Client: The target is a eukaryotic ACB domain-containing protein.

Target sequence: MGLQEDFEGAAERISNTPGPNNDEMLELYGLFKQAKVGDNNTAKPGLLDLKGKKKWEAWNNKKGMSTEDAMKAYIELVDSLLAKYAPQAAPA

Starting minibinder sequence: SNATDRLIKRLERDIEEMERLVAEAERRAGPGDIAKKGKIRMTRTNLDFFKDDLEDFKKAVARGEKDEKVEKELIEDSKMVMMFAKKLLQ

Backbone model:
Amino acid sequence: MGLQEDFEGAAERISNTPGPNNDEMLELYGLFKQAKVGDNNTAKPGLLDLKGKKKWEAWNNKKGMSTEDAMKAYIELVDSLLAKYAPQAAPA
Amino acid sequence: SNATDRLIKRLERDIEEMERLVAEAERRAGPGDIAKKGKIRMTRTNLDFFKDDLEDFKKAVARGEKDEKVEKELIEDSKMVMMFAKKLLQ
Repeated sequence: MGLQEDFEGAAERISNTPGPNNDEMLELYGLFKQAKVGDNNTAKPGLLDLKGKKKWEAWNNKKGMSTEDAMKAYIELVDSLLAKYAPQAAPA
Repeated sequence: SNATDRLIKRLERDIEEMERLVAEAERRAGPGDIAKKGKIRMTRTNLDFFKDDLEDFKKAVARGEKDEKVEKELIEDSKMVMMFAKKLLQ
């Protein structure tokens, strides 16, 4: 019953955690957008916008995933990243 | 619409303030403060993603393709990134 709250709490906790690399940040972004917005229906970025293309692909690759599944996947990813990086984290 | 244009201008002003807060945190961080530098990097990355999302939204609005769910998410995300930016200086 607390999936939405767990999702929001995960987002807050990972924002306070140093360490995730660019690929991990893109995966977090894609799942977050799928959970908050749903399927990516935006136009693919132009050929010269390589950074925008990676961001767009991270979200677009989640197309079809339900809101609930995206939230669960996001929480699982955050938990994994917290375990990987959490010894460096500041206190709550 | 005029309301949408006002929202975009407000979010752009929010970005300017978030940039100021992050830049100040970058100035204050000591060379050995690894945890603080990591939090700054995370906040900078989230701010950059937000800036890109706003630009995408502006392009969609210019094409007449405004998505209400995207608009709502932008508003909520702005508040969250602002909170993270402010926490960097606490």

Consultant: Every structure and effect here comes from a computed prediction of the interface, not from a measurement.

Client: The first round makes two swaps in the binder's second helix, R41→T and F49→M. What happens?

Consultant: Computed binding goes down sharply. In the starting design, R41 hydrogen-bonds to the target's N22 and the backbone of its P20, while F49 rests against target M25, L26 and Y29. The variant has no reliable placement on the target, and either swap could be responsible. The start remains the running best.

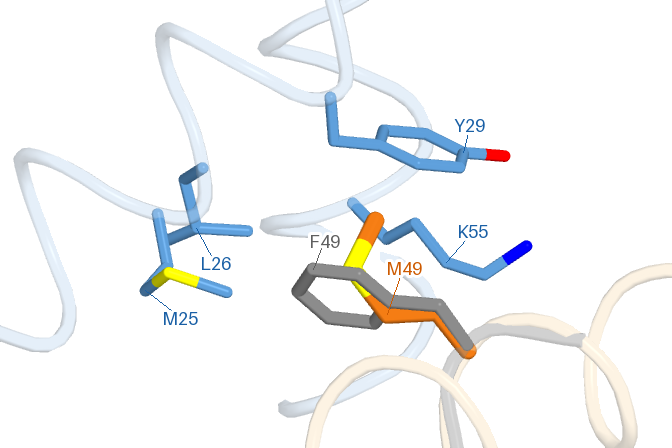
F49→M laid onto the earlier pose, with the old side chain gray, the new one orange, and target M25, L26, Y29 and K55 blue. Each close-up shows one of several predicted models, with close polar atoms joined by dashes; the text follows the consensus of the predictions, so the two can differ.

Client: What about M42→F, in the same helix?

Consultant: It is predicted to strengthen binding greatly. The methionine lies against target P20 and M25; the phenylalanine keeps M25 and reaches I14 and S15. A broad, rigid ring probably fills this partly nonpolar patch better than a slim, flexible chain. This becomes the running best.

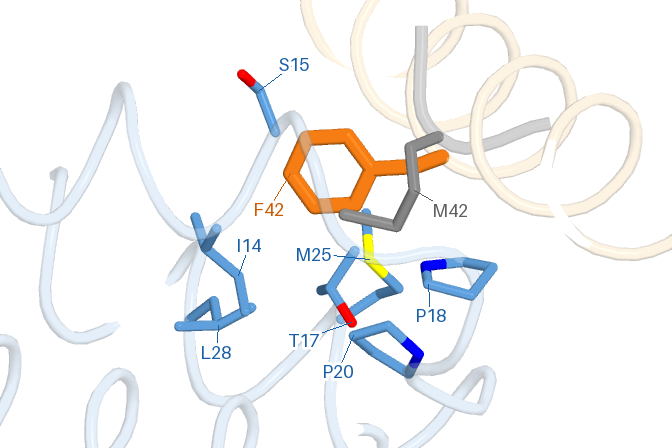
M42→F among target I14, S15, P20, M25 and L28.

Client: Next are G38→E in the second helix and K69→Q in the third.

Consultant: Together they send computed binding far down, so neither is kept. E38 leans on target P18, which glycine only grazes, and position 69 trades a faint touch on target V37 for one on K36. The binder's E73 also switches its salt bridge from target K33 to K36. These modest shifts don't clearly explain so large a loss.

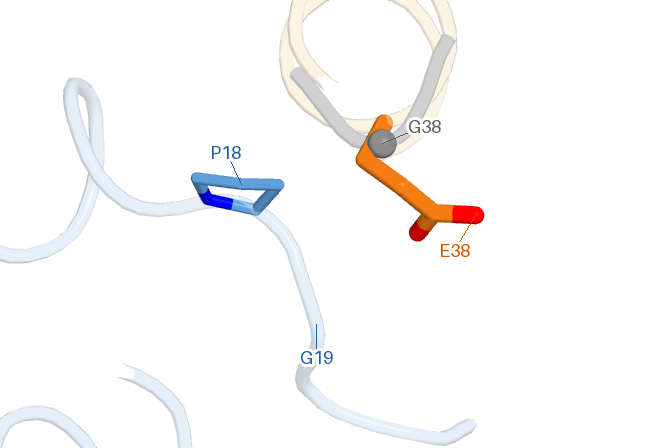
G38→E beside target P18 and G19.

Client: And K39→I in the second helix, with D77→A in the third?

Consultant: Computed binding goes up, and both swaps join the running best. K39 contacts target N16, whereas I39 extends along N16, T17 and P18, where a helix gives way to a loop. Position 77 only skims target F32 before and after. Binder A35, K69 and E73 also gain packing on target P18, V37 and F32, respectively. Isoleucine may fit the loop better, or removing a charge near an aromatic ring may help; this round can't separate the two.

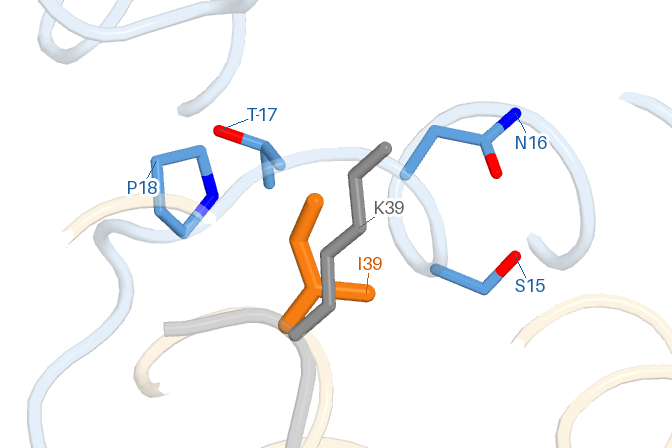
K39→I alongside target S15, N16, T17 and P18.

Client: How do K69→R and F84→L, both in the third helix, fare?

Consultant: The pair is predicted to weaken binding and is dropped. R69 keeps the lysine's contact with target V37 and adds a hydrogen bond to its backbone. But where F84 covers target A11 and S15, L84 reaches only S15, and binder V70, E73 and M80 lose packing on target V37, F32 and A11, respectively. The lost packing plausibly outweighs the new bond.

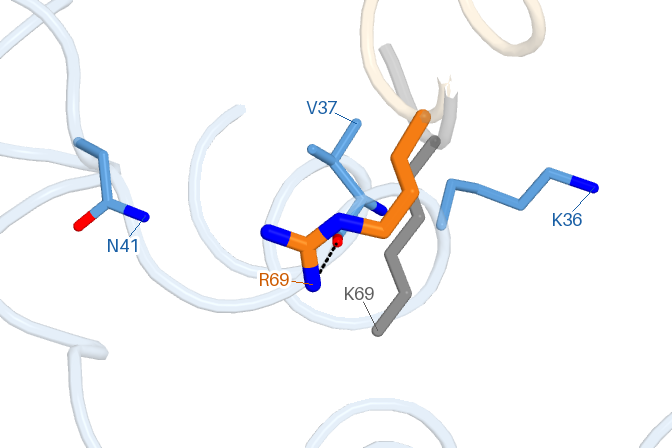
K69→R near target K36, V37 and N41.

Client: What does F49→I do by itself?

Consultant: Computed binding drops steeply, and the variant has no dependable pose. In the running best, F49 sits against target L26, Y29 and K55, and its backbone hydrogen-bonds to that lysine. Isoleucine is also hydrophobic, but shorter and branched near the backbone, which suggests that the site needs the ring's reach and shape. F49 stays.

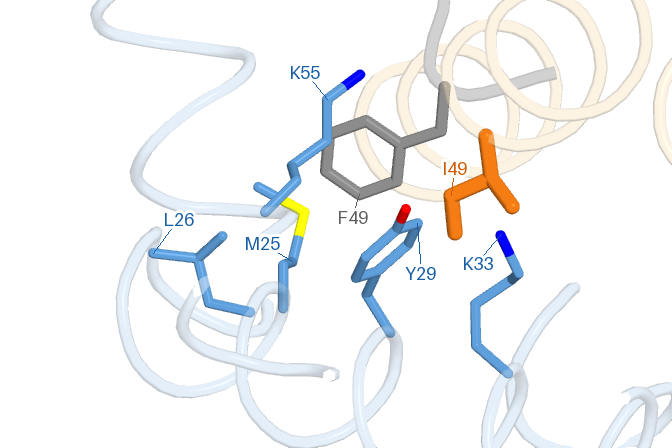
F49→I with target M25, L26, Y29, K33 and K55.

Client: Suppose the third helix takes V70→Y.

Consultant: That lowers computed binding, so valine is retained. Tyrosine keeps the contact with target V37 and adds T42 and W59. However, binder E73, M80 and M83 lose packing on target F32, A11 and E12, respectively, and binder D52 ends up near the like-charged target D49. The larger side chain may gain its contacts by nudging the rest of the binder out of place.

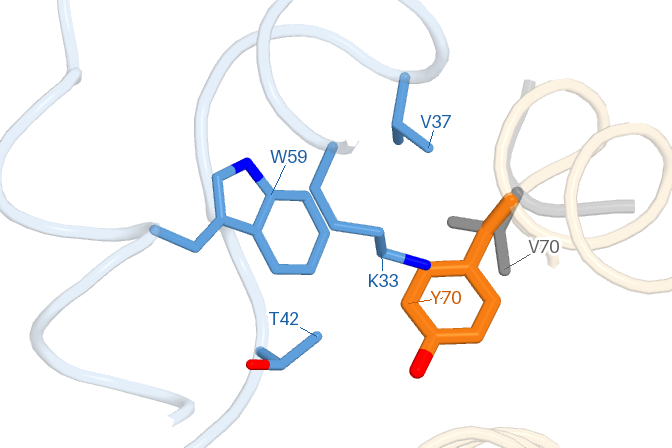
V70→Y with target K33, V37, T42 and W59.

Client: Back in the second helix, what about D53→P?

Consultant: Predicted binding is far weaker, with no trustworthy pose. D53 packs against target Y29, hydrogen-bonds to it, and forms salt bridges with target K33 and K55. Proline can make none of those polar side-chain interactions and tends to disrupt a helix, so both effects may contribute. The running best keeps D53.

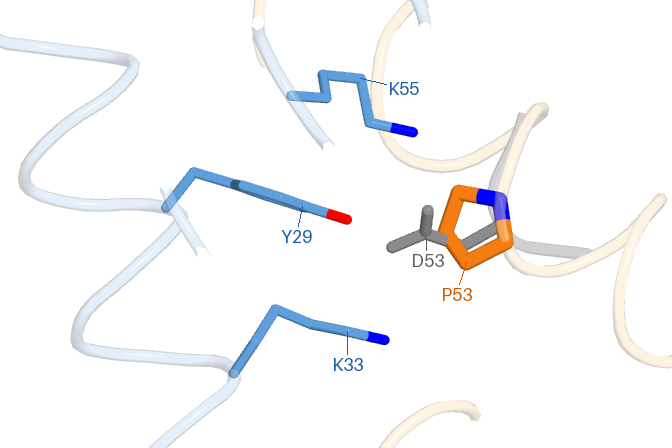
D53→P laid onto the earlier pose, with target Y29, K33 and K55.

Client: How does E73→W in the third helix turn out?

Consultant: Computed binding goes down, and the swap is set aside. The glutamate lies against target F32, K33, K36 and V37 and forms a salt bridge with K33. Tryptophan touches all of those and Y29 too, but gives up the bridge. Its bulky ring may fit too awkwardly to repay that loss.

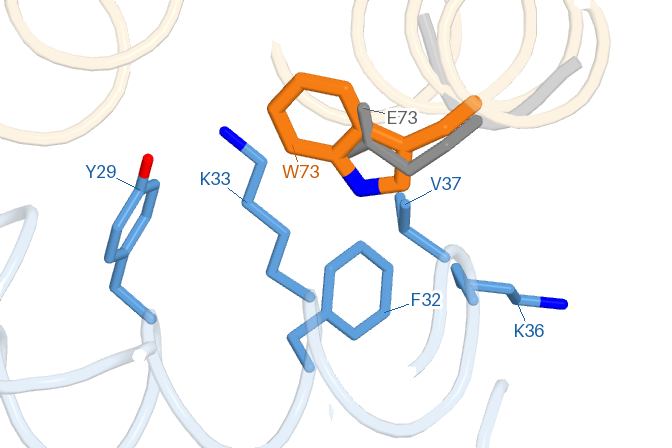
E73→W among target Y29, F32, K33, K36 and V37.

Client: And E76→D, one helical turn along?

Consultant: Computed binding is essentially unchanged. Both acids form a salt bridge with target K36, and the shorter aspartate also packs against it. Either length seems able to present the charge. E76 stays in the running best.

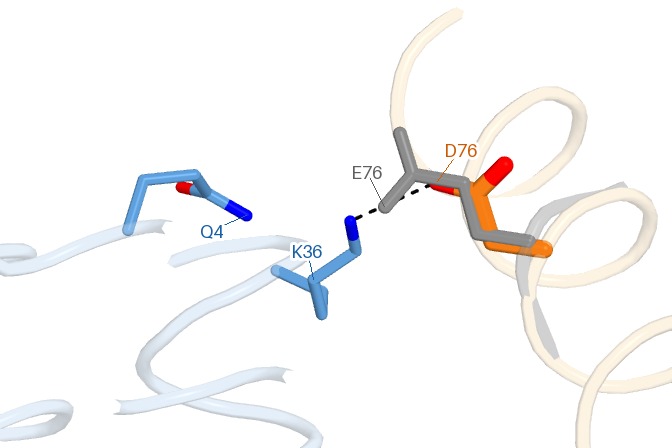
E76→D beside target Q4 and K36.

Client: The next round pairs F49→Q with K87→Q, near the end of the third helix.

Consultant: They are predicted to weaken binding severely, and neither carries forward. The variant gives up the ring that meets target L26, Y29 and K55, along with a lysine that forms a salt bridge with target E12 and a hydrogen bond with N16. Its placement is too uncertain to show new contacts. Given F49→I, losing the ring may be enough, leaving the cost of K87→Q unknown.

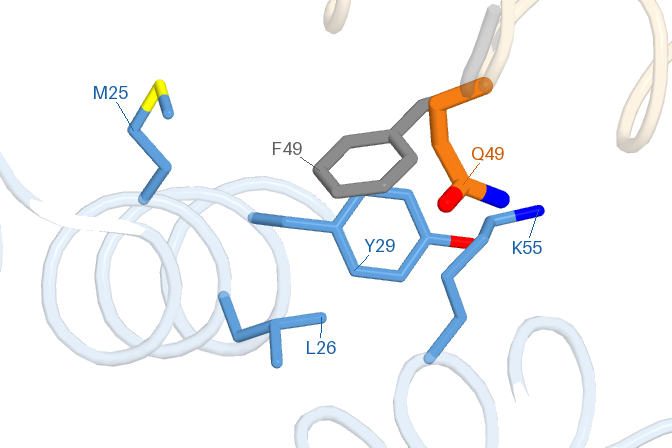
F49→Q laid onto the earlier pose, with target M25, L26, Y29 and K55.

Client: What about F49→E alone?

Consultant: Computed binding falls a long way, with no credible pose, so F49 remains. Glutamate could in principle pair with target K55, but it would also put a charge where the ring covers target L26 and Y29. Losing that nonpolar packing is a likely cause.

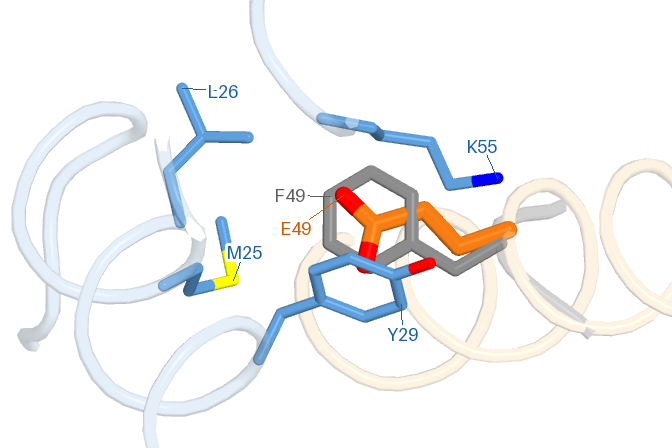
F49→E laid onto the earlier pose, near target M25, L26, Y29 and K55.

Client: What comes of E73→M?

Consultant: This swap is predicted to strengthen binding and enters the running best. Methionine keeps the packing on target F32, K33, K36 and V37 without the salt bridge to K33. Binder E76 gains a hydrogen bond to target Q4 and packing on K36, and binder A77 settles against target F32, though binder M80 loses target A11. Lysines have long hydrocarbon stems, so this patch is greasier than its charges suggest. A flexible nonpolar chain probably adapts to it better than either glutamate or bulky tryptophan.

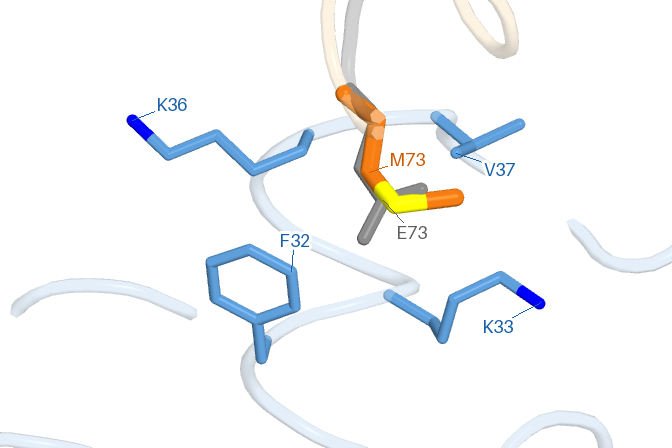
E73→M among target F32, K33, K36 and V37.

Client: What if I39→K restores the starting residue there?

Consultant: Computed binding hardly moves. Lysine keeps the contacts with target N16 and P18 and loses T17. I39 is retained but looks dispensable in this background. That hints that D77→A mattered in the earlier pair, although it is never tested alone.

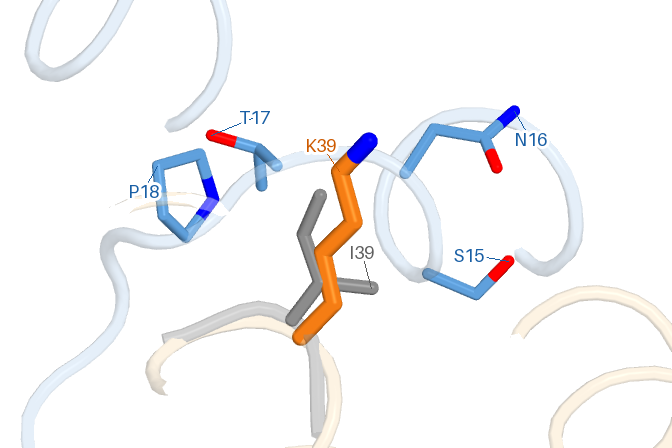
I39→K alongside target S15, N16, T17 and P18.

Client: Where does D53→K lead?

Consultant: Computed binding goes down drastically, and the variant cannot be placed on the target with any certainty. The aspartate hydrogen-bonds to target Y29 and pairs with target K33 and K55, whereas a lysine would face those two with a like charge and probably be repelled. Taken with D53→P, this suggests that the acid's interactions help anchor the binder. D53 remains in the running best.

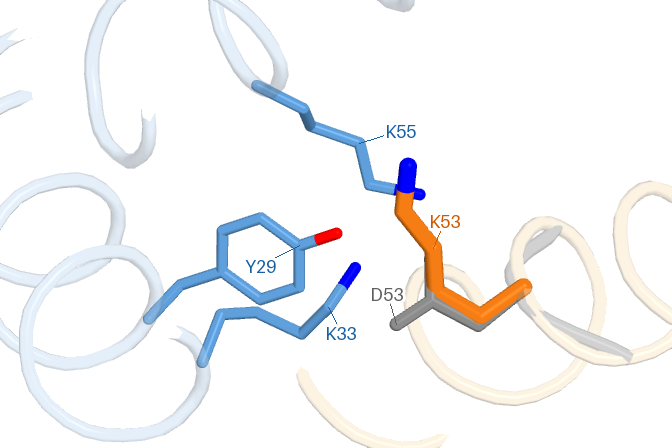
D53→K laid onto the earlier pose, near target Y29, K33 and K55.

Client: And A35→G, early in the second helix?

Consultant: There is no appreciable change in predicted binding. Alanine's methyl group rests on target P18, while glycine scarcely reaches it, so that contact appears to be worth little. The running best keeps A35.

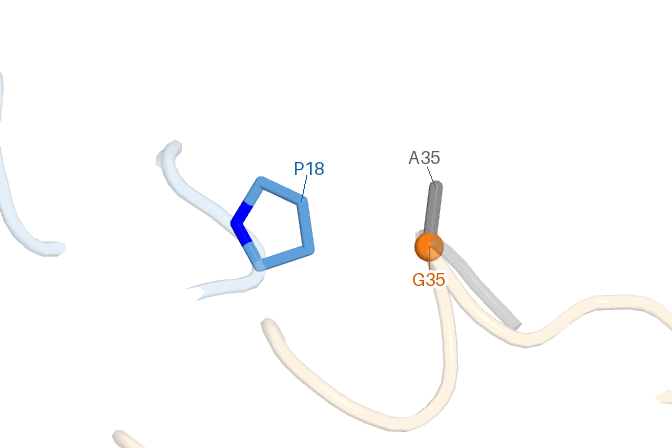
A35→G next to target P18.

Client: How does F84→W do?

Consultant: Computed binding stays about level. Tryptophan preserves the packing on target A11 and S15 and adds a hydrogen bond to the A11 backbone. Binder K87 gains a hydrogen bond to target S15, while binder I39 loses target T17. There seems to be room for a larger ring, but the added bonds bring no clear net benefit, and F84 stays.

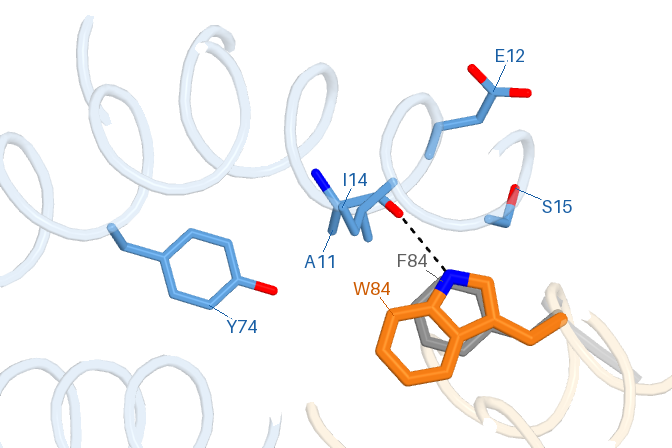
F84→W with target A11, E12, I14, S15 and Y74.

Client: What about combining A35→G with I39→V?

Consultant: Predicted binding holds steady, and neither swap is adopted. Glycine again loosens the contact with target P18, while valine meets target N16, T17 and P18 just as isoleucine does. This edge of the interface appears to tolerate smaller side chains.

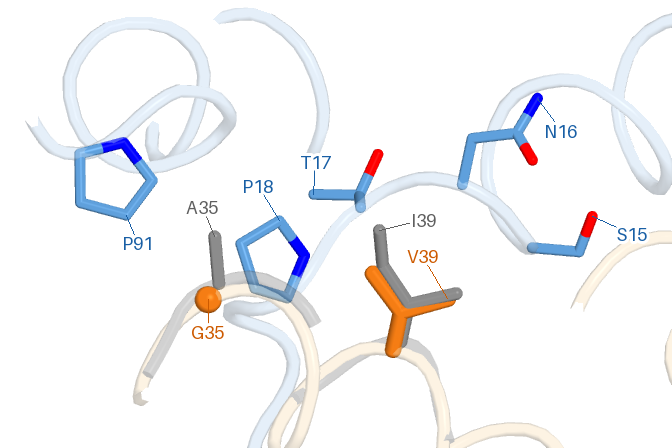
I39→V and A35→G near target S15, N16, T17, P18 and P91.

Client: Which design ranks best overall?

Consultant: The one carrying K39→I, M42→F, E73→M and D77→A. Its computed binding is far above that of the start, and its interface is predicted with confidence.

Its sequence: SNATDRLIKRLERDIEEMERLVAEAERRAGPGDIAKKGIIRFTRTNLDFFKDDLEDFKKAVARGEKDEKVEKMLIEASKMVMMFAKKLLQ

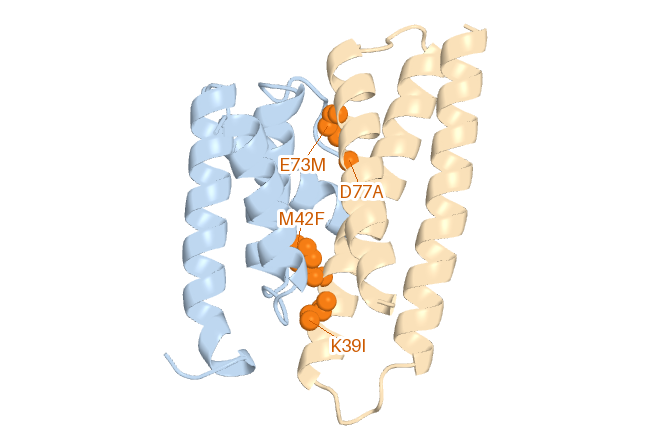
The whole final complex, with the target pale blue, the binder pale orange, and side chains that differ from the start as orange spheres.

Client: So what does this target want from a binder?

Consultant: On the binder's second helix, the predictions favor phenylalanine at 42, against target I14, S15, P20 and M25, and at 49, against target L26, Y29 and K55. Beside them they favor aspartate at 53, engaging target Y29, K33 and K55.

On the third helix, they favor a flexible nonpolar side chain at 73, against target F32, K33, K36 and V37. Either acid serves at 76, opposite target K36, and either phenylalanine or tryptophan at 84, over target A11 and S15. Binder R41, A77 and K87 are sensible to keep, though their separate contributions are unresolved. Positions 35 and 39 are forgiving.

The predictions argue against removing the ring at 49, putting proline or a positive charge at 53, and placing large aromatics at 70 or 73. Extra contacts alone are a poor guide: weigh them against what the rest of the interface loses.